Side-chain replacements in a minibinder against a Halosimplex DUF7344 domain

The surface this binder covers on the DUF7344 domain-containing protein from Halosimplex is mostly helical, with a small hydrophobic patch bordered by charged and polar side chains. All structures and binding effects described here come from computation, and none has been measured.

Target sequence: MSSQKPTTVPVSQLSEADDDLVYSALAVADRRFVLAMLADREGPVHLSSVADALAARKHDGTGSAESTVRSTTTALYHVHAPKLDDAGLARFDREAEEVELAVDAERVRDIVDLPSID

Starting binder, 91 residues: STYYERLYRRQPGIPKKQFRDFQKFIDILASDPKKFVKKVKKDYGLSKKDKKELEKVLDKYFEAEESKNEEKFLDAAAEILKFLDEVARKQ

Predicted structure:
């Protein structure tokens, strides 16, 4: 059964960034998964750890798992982490290759329709 | 400057609304390159020349992606957007 419940709170209450940037960042399931993961963690998380988790949910048995992790890491580095940072939802340290939640974790859980872990 | 602003500045002549729509293709490309190719072919009528050009810009994108060179990546991503603009204008 799919969830289609959208956020009921204006994105301006989630981040101080331009609303268009926040909506764009939240439009993609991969980025919403990253936010959910960060909301359950304290402190910065290395992109390789994020990529392991994200690739695991995306891998369908075609190609190698290592290849999926590698391509997921490059997508995080070049696109997803920068867009989360632009939106003020996460801080991306490009040199350390680390990302950290930049907003209240409980607001992420309350506002964004995040995947069920249970 | 933001990722959005840096990519937008590489896109002379693309209206802001259309640039935002093209960003959805970059999101798909980053997440699932096979889905990107299917969507581009579904949404646009691609000539044989267009398909060869798509292959060329994708090869450049994947090469730049592996480099972790931010400027090289943005240049390659901008070429993807330019390609989308060109095929969209042919509709």

The patch centres on the target's His78 and Val79, with Arg31, Lys83, Asp86, Arg94 and Glu97 among the surrounding charges. Each candidate is built from the best design so far, called the parent, and compared with it.

The first candidate is Y61D, in the binder's fourth helix, where Tyr61 only grazes the target's Val79. Predicted affinity is much lower. Asp61 makes no lasting contact, while the binder's Gln23 loses its hydrogen bond to target Lys83 and its Glu65 stops packing on target Thr74. The ring may support neighbouring interface residues in a way a small charged group cannot.

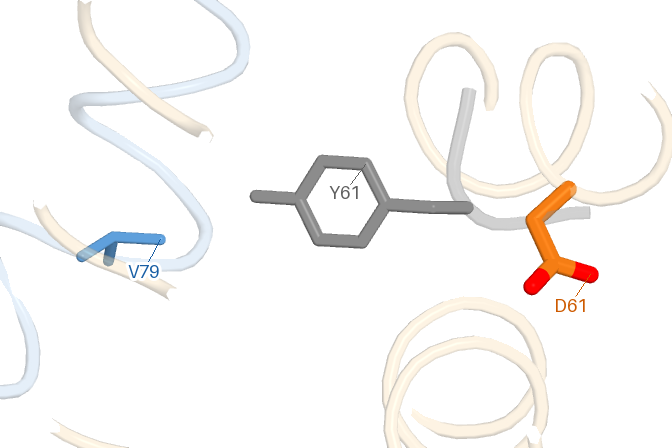
Y61D beside target Val79, with the old side chain gray, the new one orange and target residues blue. Each close-up shows one of several predicted models, with close polar atoms joined by dashes; the text goes by what most predictions agree on, which may be fewer bonds.

F73N replaces a ring in the binder's fifth helix that rests on the target's His78 and Val79. It is predicted to be strongly deleterious. The complex no longer has a reliable arrangement, probably because a short polar amide cannot cover the patch as phenylalanine does.

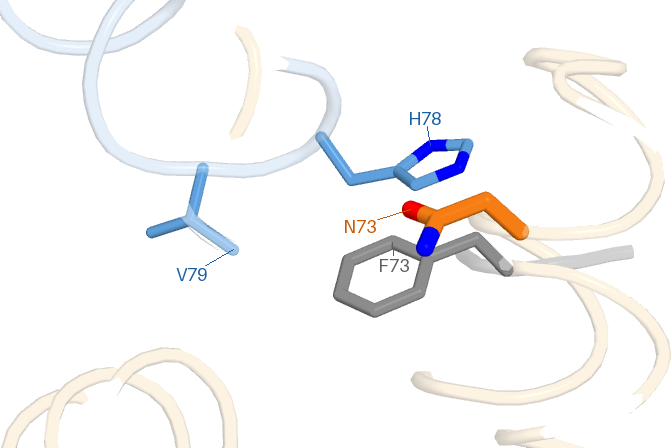
F73N with target His78 and Val79.

Binder Asn69, in the loop before the fifth helix, brushes the target's His78. Changing it with N69S is predicted to be neutral, and the parent stays. Serine makes equally marginal contact, so the amide seems dispensable.

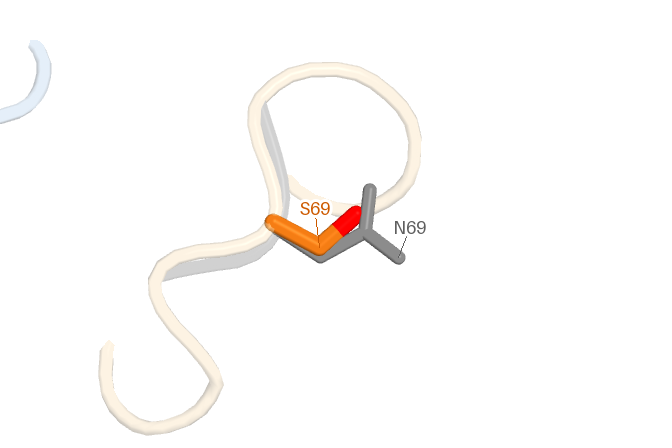
N69S, with no target residue near enough to draw.

Y4F and I26V come together. Tyr4, in the binder's first helix, packs against target Leu21 and shares a backbone hydrogen bond with Asp86, while Ile26, in the second, hardly reaches target Val79. Predicted affinity is far lower. Phe4 gives up both contacts and leans on target Lys83, and Val26 now packs on Val79. Losing the hydroxyl or shrinking position 26 could shift these helices, but the effects cannot be separated.

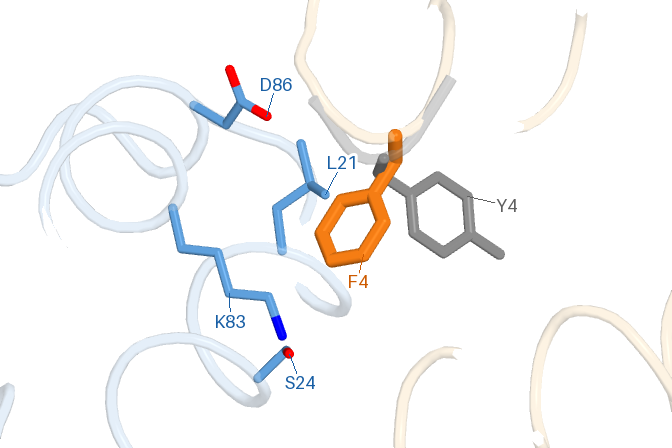
Y4F with target Leu21, Ser24, Lys83 and Asp86.

A30M lengthens a side chain in the binder's second helix that sits against the target's Val79. The replacement is predicted to be highly deleterious, and no dependable binding mode emerges. Methionine is hydrophobic too, so the likely trouble is size: a gap that suits a methyl group may hold little more.

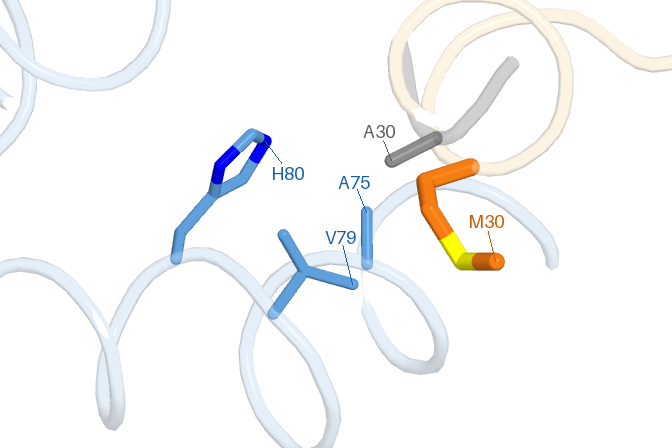
A30M with target Ala75, Val79 and His80.

Further back along that helix, R20S removes an arginine that forms a salt bridge with the target's Asp20. Predicted affinity is higher, and this candidate becomes the parent. Ser20 has no persistent contact with the target, so the contacts do not explain the gain. Exposed salt bridges often contribute little, since water competes for both charges.

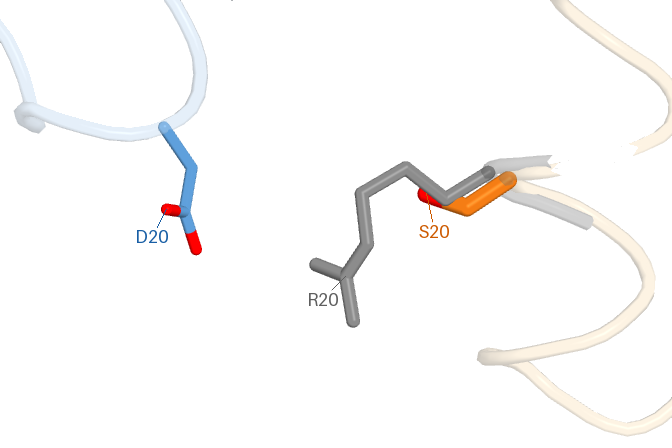
R20S with target Asp20.

The next candidate pairs N69L with F73Y, changing the binder residue that skims target His78 and the ring that lies on His78 and Val79. Predicted affinity is much lower. Both new residues keep roughly the old contacts, and binder Tyr4 gains packing on target Leu21, but binder Ser31 loses its hydrogen bond to target His80 and binder Glu65 its packing on His78. The added hydroxyl may nudge the binder out of position, although the leucine could equally be responsible.

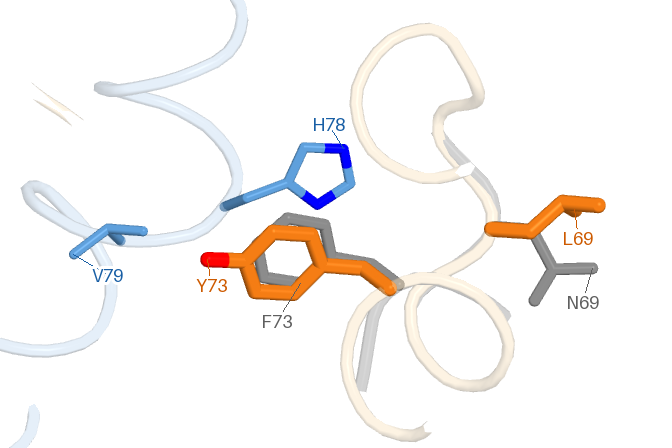
F73Y and N69L with target His78 and Val79.

D27L is combined with A64Q. Asp27, in the binder's second helix, packs on target Val28 and forms salt bridges with Arg31 and Lys83, whereas Ala64, in the fourth, lightly touches target His78. The pair is predicted to be severely deleterious, leaving the binder's placement uncertain. Leucine cannot balance those positive charges, and glutamine may crowd the histidine, so either could contribute.

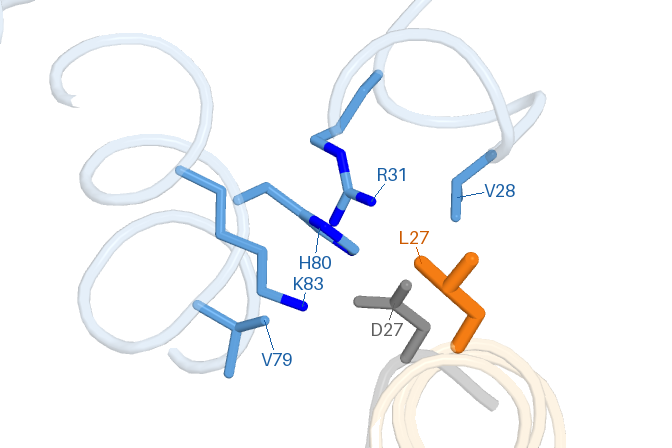
D27L laid onto the parent's pose, with target Val28, Arg31, Val79, His80 and Lys83.

K90R alters a lysine near the binder's C-terminus that has no regular contact with the target. Predicted affinity is essentially unchanged, and the parent is kept. Arginine retains the charge and likewise stays clear of the interface.

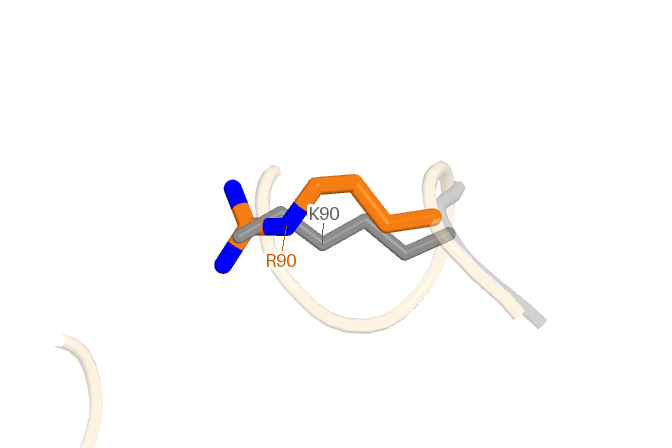
K90R, with no target residue close enough to show.

At the binder's other end are T2N and Y3S. Thr2 rests on target Asp86, and Tyr3 packs against Pro82 and Lys83 while sharing a backbone hydrogen bond with Asp86. Together the replacements are predicted to be strongly deleterious. Asn2 still touches Asp86, and Ser3 keeps the backbone bond and adds a side-chain bond to it, but the ring's packing is gone. That loss is a plausible cause, though neither replacement is tested alone.

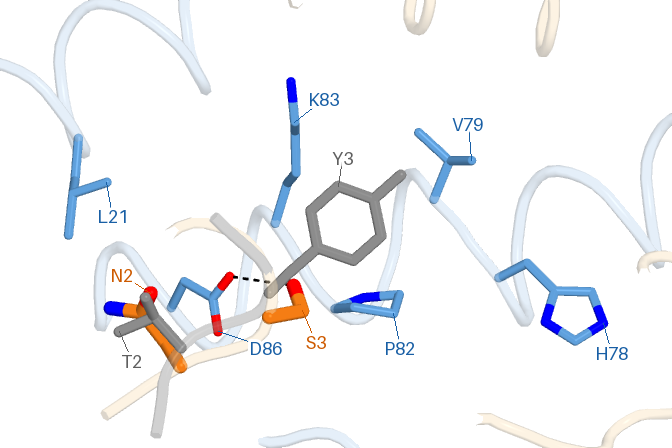
Y3S and T2N with target Leu21, His78, Val79, Pro82, Lys83 and Asp86.

R9E and E65R each reverse a charge. Arg9, in the binder's first helix, has no stable target contact. Glu65, in the fourth, hydrogen-bonds to target Thr74, packs on Thr74 and His78, and shares a backbone hydrogen bond with His78. The combination is predicted to be beneficial, and both replacements pass into the new parent. Arg65 keeps those contacts, packs on Ala75 as well, and hydrogen-bonds to the side chain and backbone of target Ser71. Binder Ser67 also gains a backbone hydrogen bond with His78. Arginine's reach along the target helix offers a reasonable explanation, but Glu9, though still without contacts, may play a part.

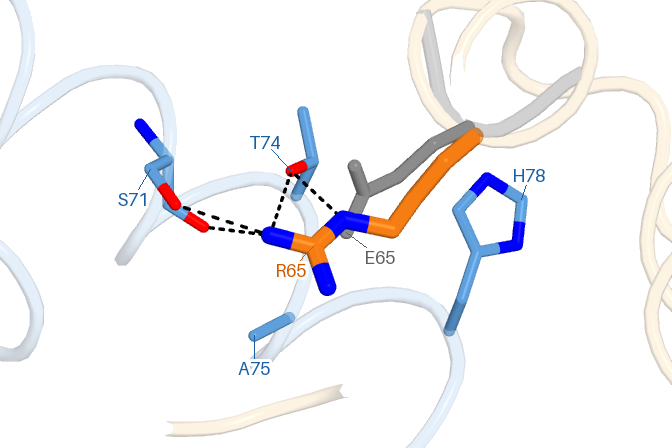
E65R with target Ser71, Thr74, Ala75 and His78.

T2R revisits the binder threonine lying against the target's Asp86. Predicted affinity is about the same, so threonine stays. Arg2 packs there without forming a salt bridge, a reminder that nearby opposite charges do not necessarily pair.

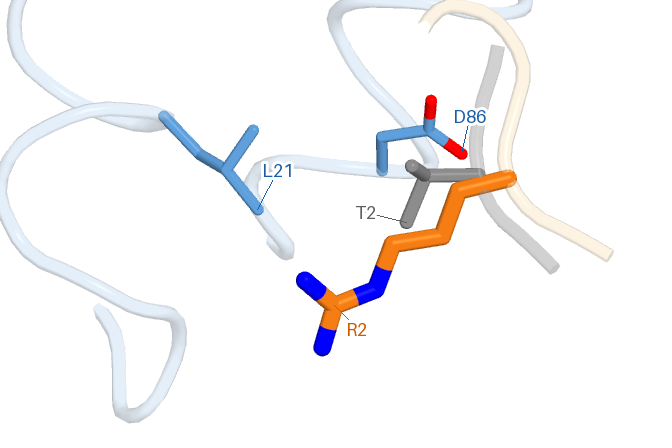
T2R with target Leu21 and Asp86.

D27T changes only the binder aspartate that touches target Val28 and bridges Arg31 and Lys83. Predicted affinity is far lower, and the binder has no well-defined position. Threonine is small and polar but uncharged. Taken with the leucine candidate, this suggests that the negative charge is what the site needs.

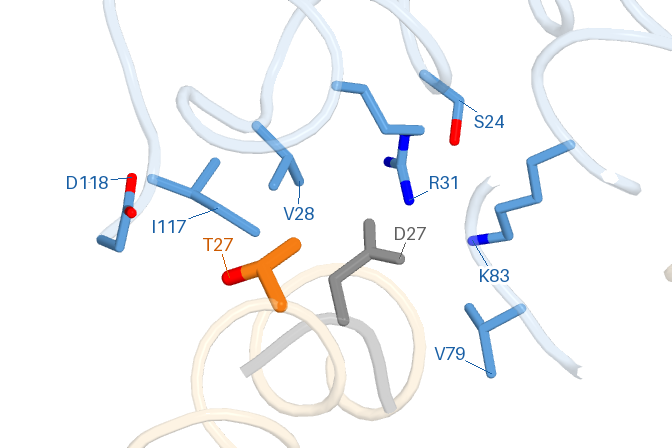
D27T placed on the parent's pose, with nearby target residues including Val28, Arg31 and Lys83.

S20R returns arginine to a binder position where serine makes no lasting contact. It is predicted to be neutral and is not adopted. Arg20 now only grazes target Asp20, and a salt bridge appears between binder Glu66 and target Arg70. Serine's earlier advantage therefore seems fragile, or dependent on the rest of the sequence.

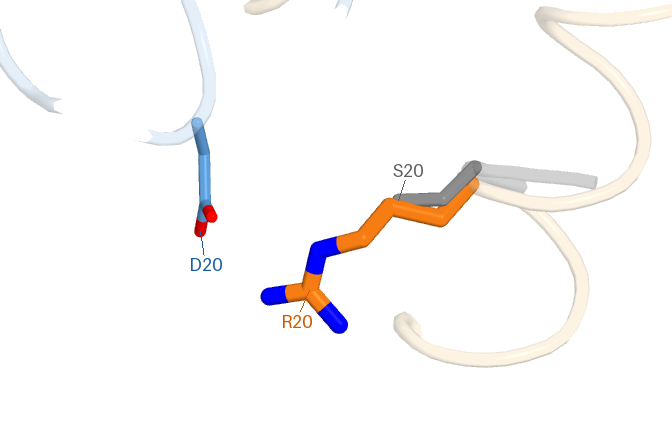
S20R with target Asp20.

S20R is then tried with F25L, also in the binder's second helix, where neither old residue steadily touches the target. Predicted affinity hardly moves, and the parent remains. Neither new residue engages the target, and leucine presumably preserves enough hydrophobic character within the binder.

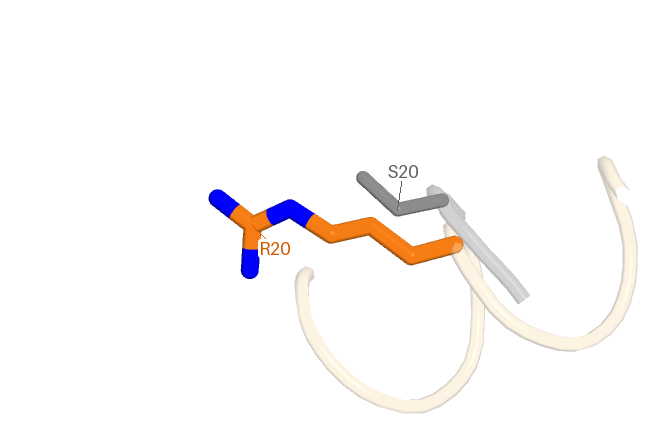
S20R, with no target residue within drawing range.

F73D puts a carboxylate in place of the binder ring covering target His78 and Val79. This is predicted to be highly deleterious. As with asparagine, no convincing pose is found. Lost hydrophobic packing probably explains both results, and burying a charge against valine would add to the cost.

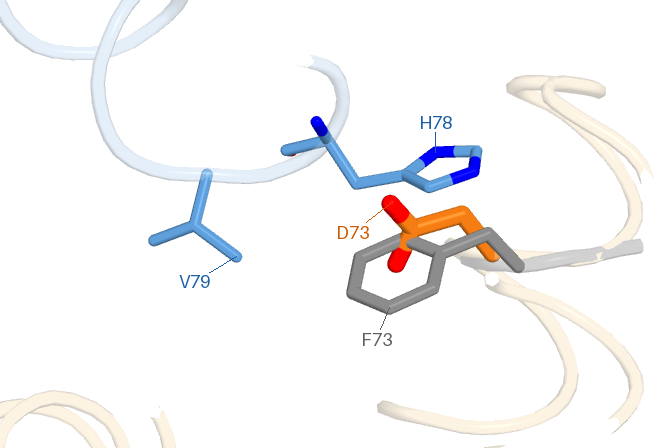
F73D superimposed on the parent's pose, with target His78 and Val79.

Another candidate joins E70M to F73D. Glu70, early in the binder's fifth helix, packs on target Arg94 and forms a salt bridge with it, while Phe73 covers His78 and Val79. Predicted affinity is again much lower, with no trustworthy arrangement of the complex. F73D does this on its own, so little can be concluded about methionine.

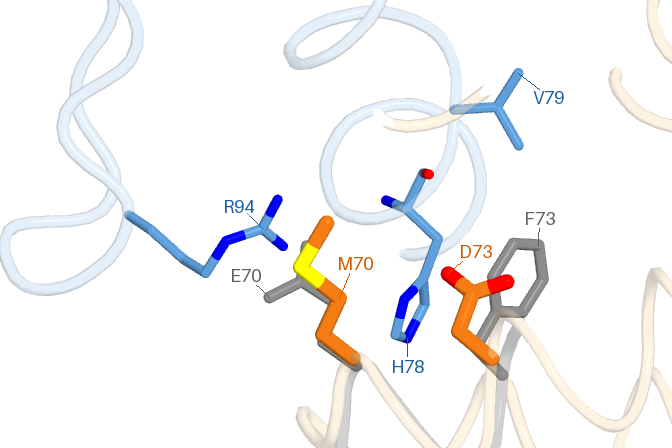
F73D and E70M overlaid on the parent's pose, with target His78, Val79 and Arg94.

E70R reverses the charge of that same binder glutamate, the partner of target Arg94. The replacement is predicted to be neutral, and the parent is retained. Arg70 of the binder sits near the like charge of Arg94, while binder Glu66 gains a salt bridge to the target's own Arg70. The new pair may compensate, or the original may simply matter little.

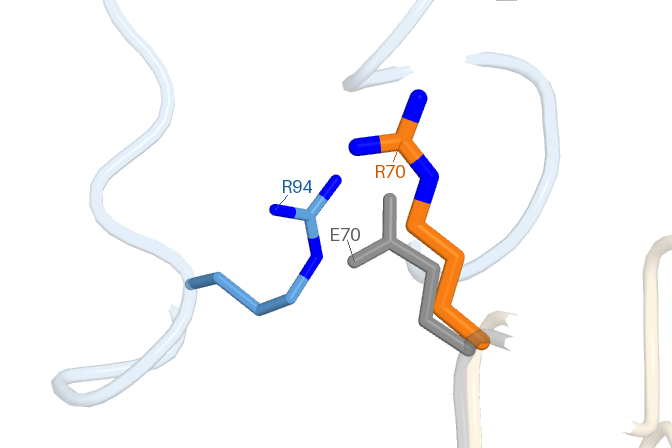
E70R with target Arg94.

The best design overall carries R9E, R20S and E65R. Its predicted affinity is much higher than that of the starting binder, and its interface is modelled with confidence.

Final sequence: STYYERLYERQPGIPKKQFSDFQKFIDILASDPKKFVKKVKKDYGLSKKDKKELEKVLDKYFEARESKNEEKFLDAAAEILKFLDEVARKQ

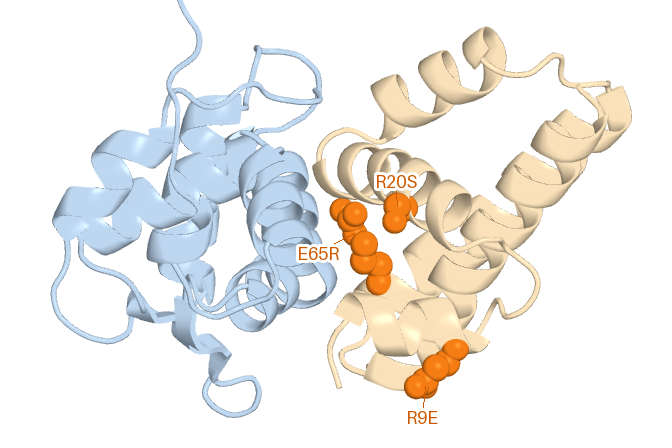
The final complex, with the target pale blue, the binder pale orange and side chains that differ from the start as orange spheres.

For this target, the predictions favor a binder that covers His78 and Val79 with phenylalanine at position 73, keeps a small alanine at 30 against Val79, and offers aspartate at 27 to the target's Arg31 and Lys83. They also favor keeping Tyr61, despite its slight direct contact. Arginine at 65, running along the target's Ser71 to His78, and the binder's Tyr3 and Tyr4 near target Lys83 and Asp86 are supported too, though only by paired replacements. Binder Ser31 adds hydrogen bonds to target Asp30, Lys58 and His80, and binder Lys68 pairs with target Glu97, but neither is tested.

Binder positions 2, 20, 25, 69, 70 and 90 each tolerate at least one alternative, and the peripheral salt bridges from 20 and 70 appear optional. The predictions argue against short polar or charged residues at 73, aspartate at 61, extra bulk at 30 and loss of the negative charge at 27.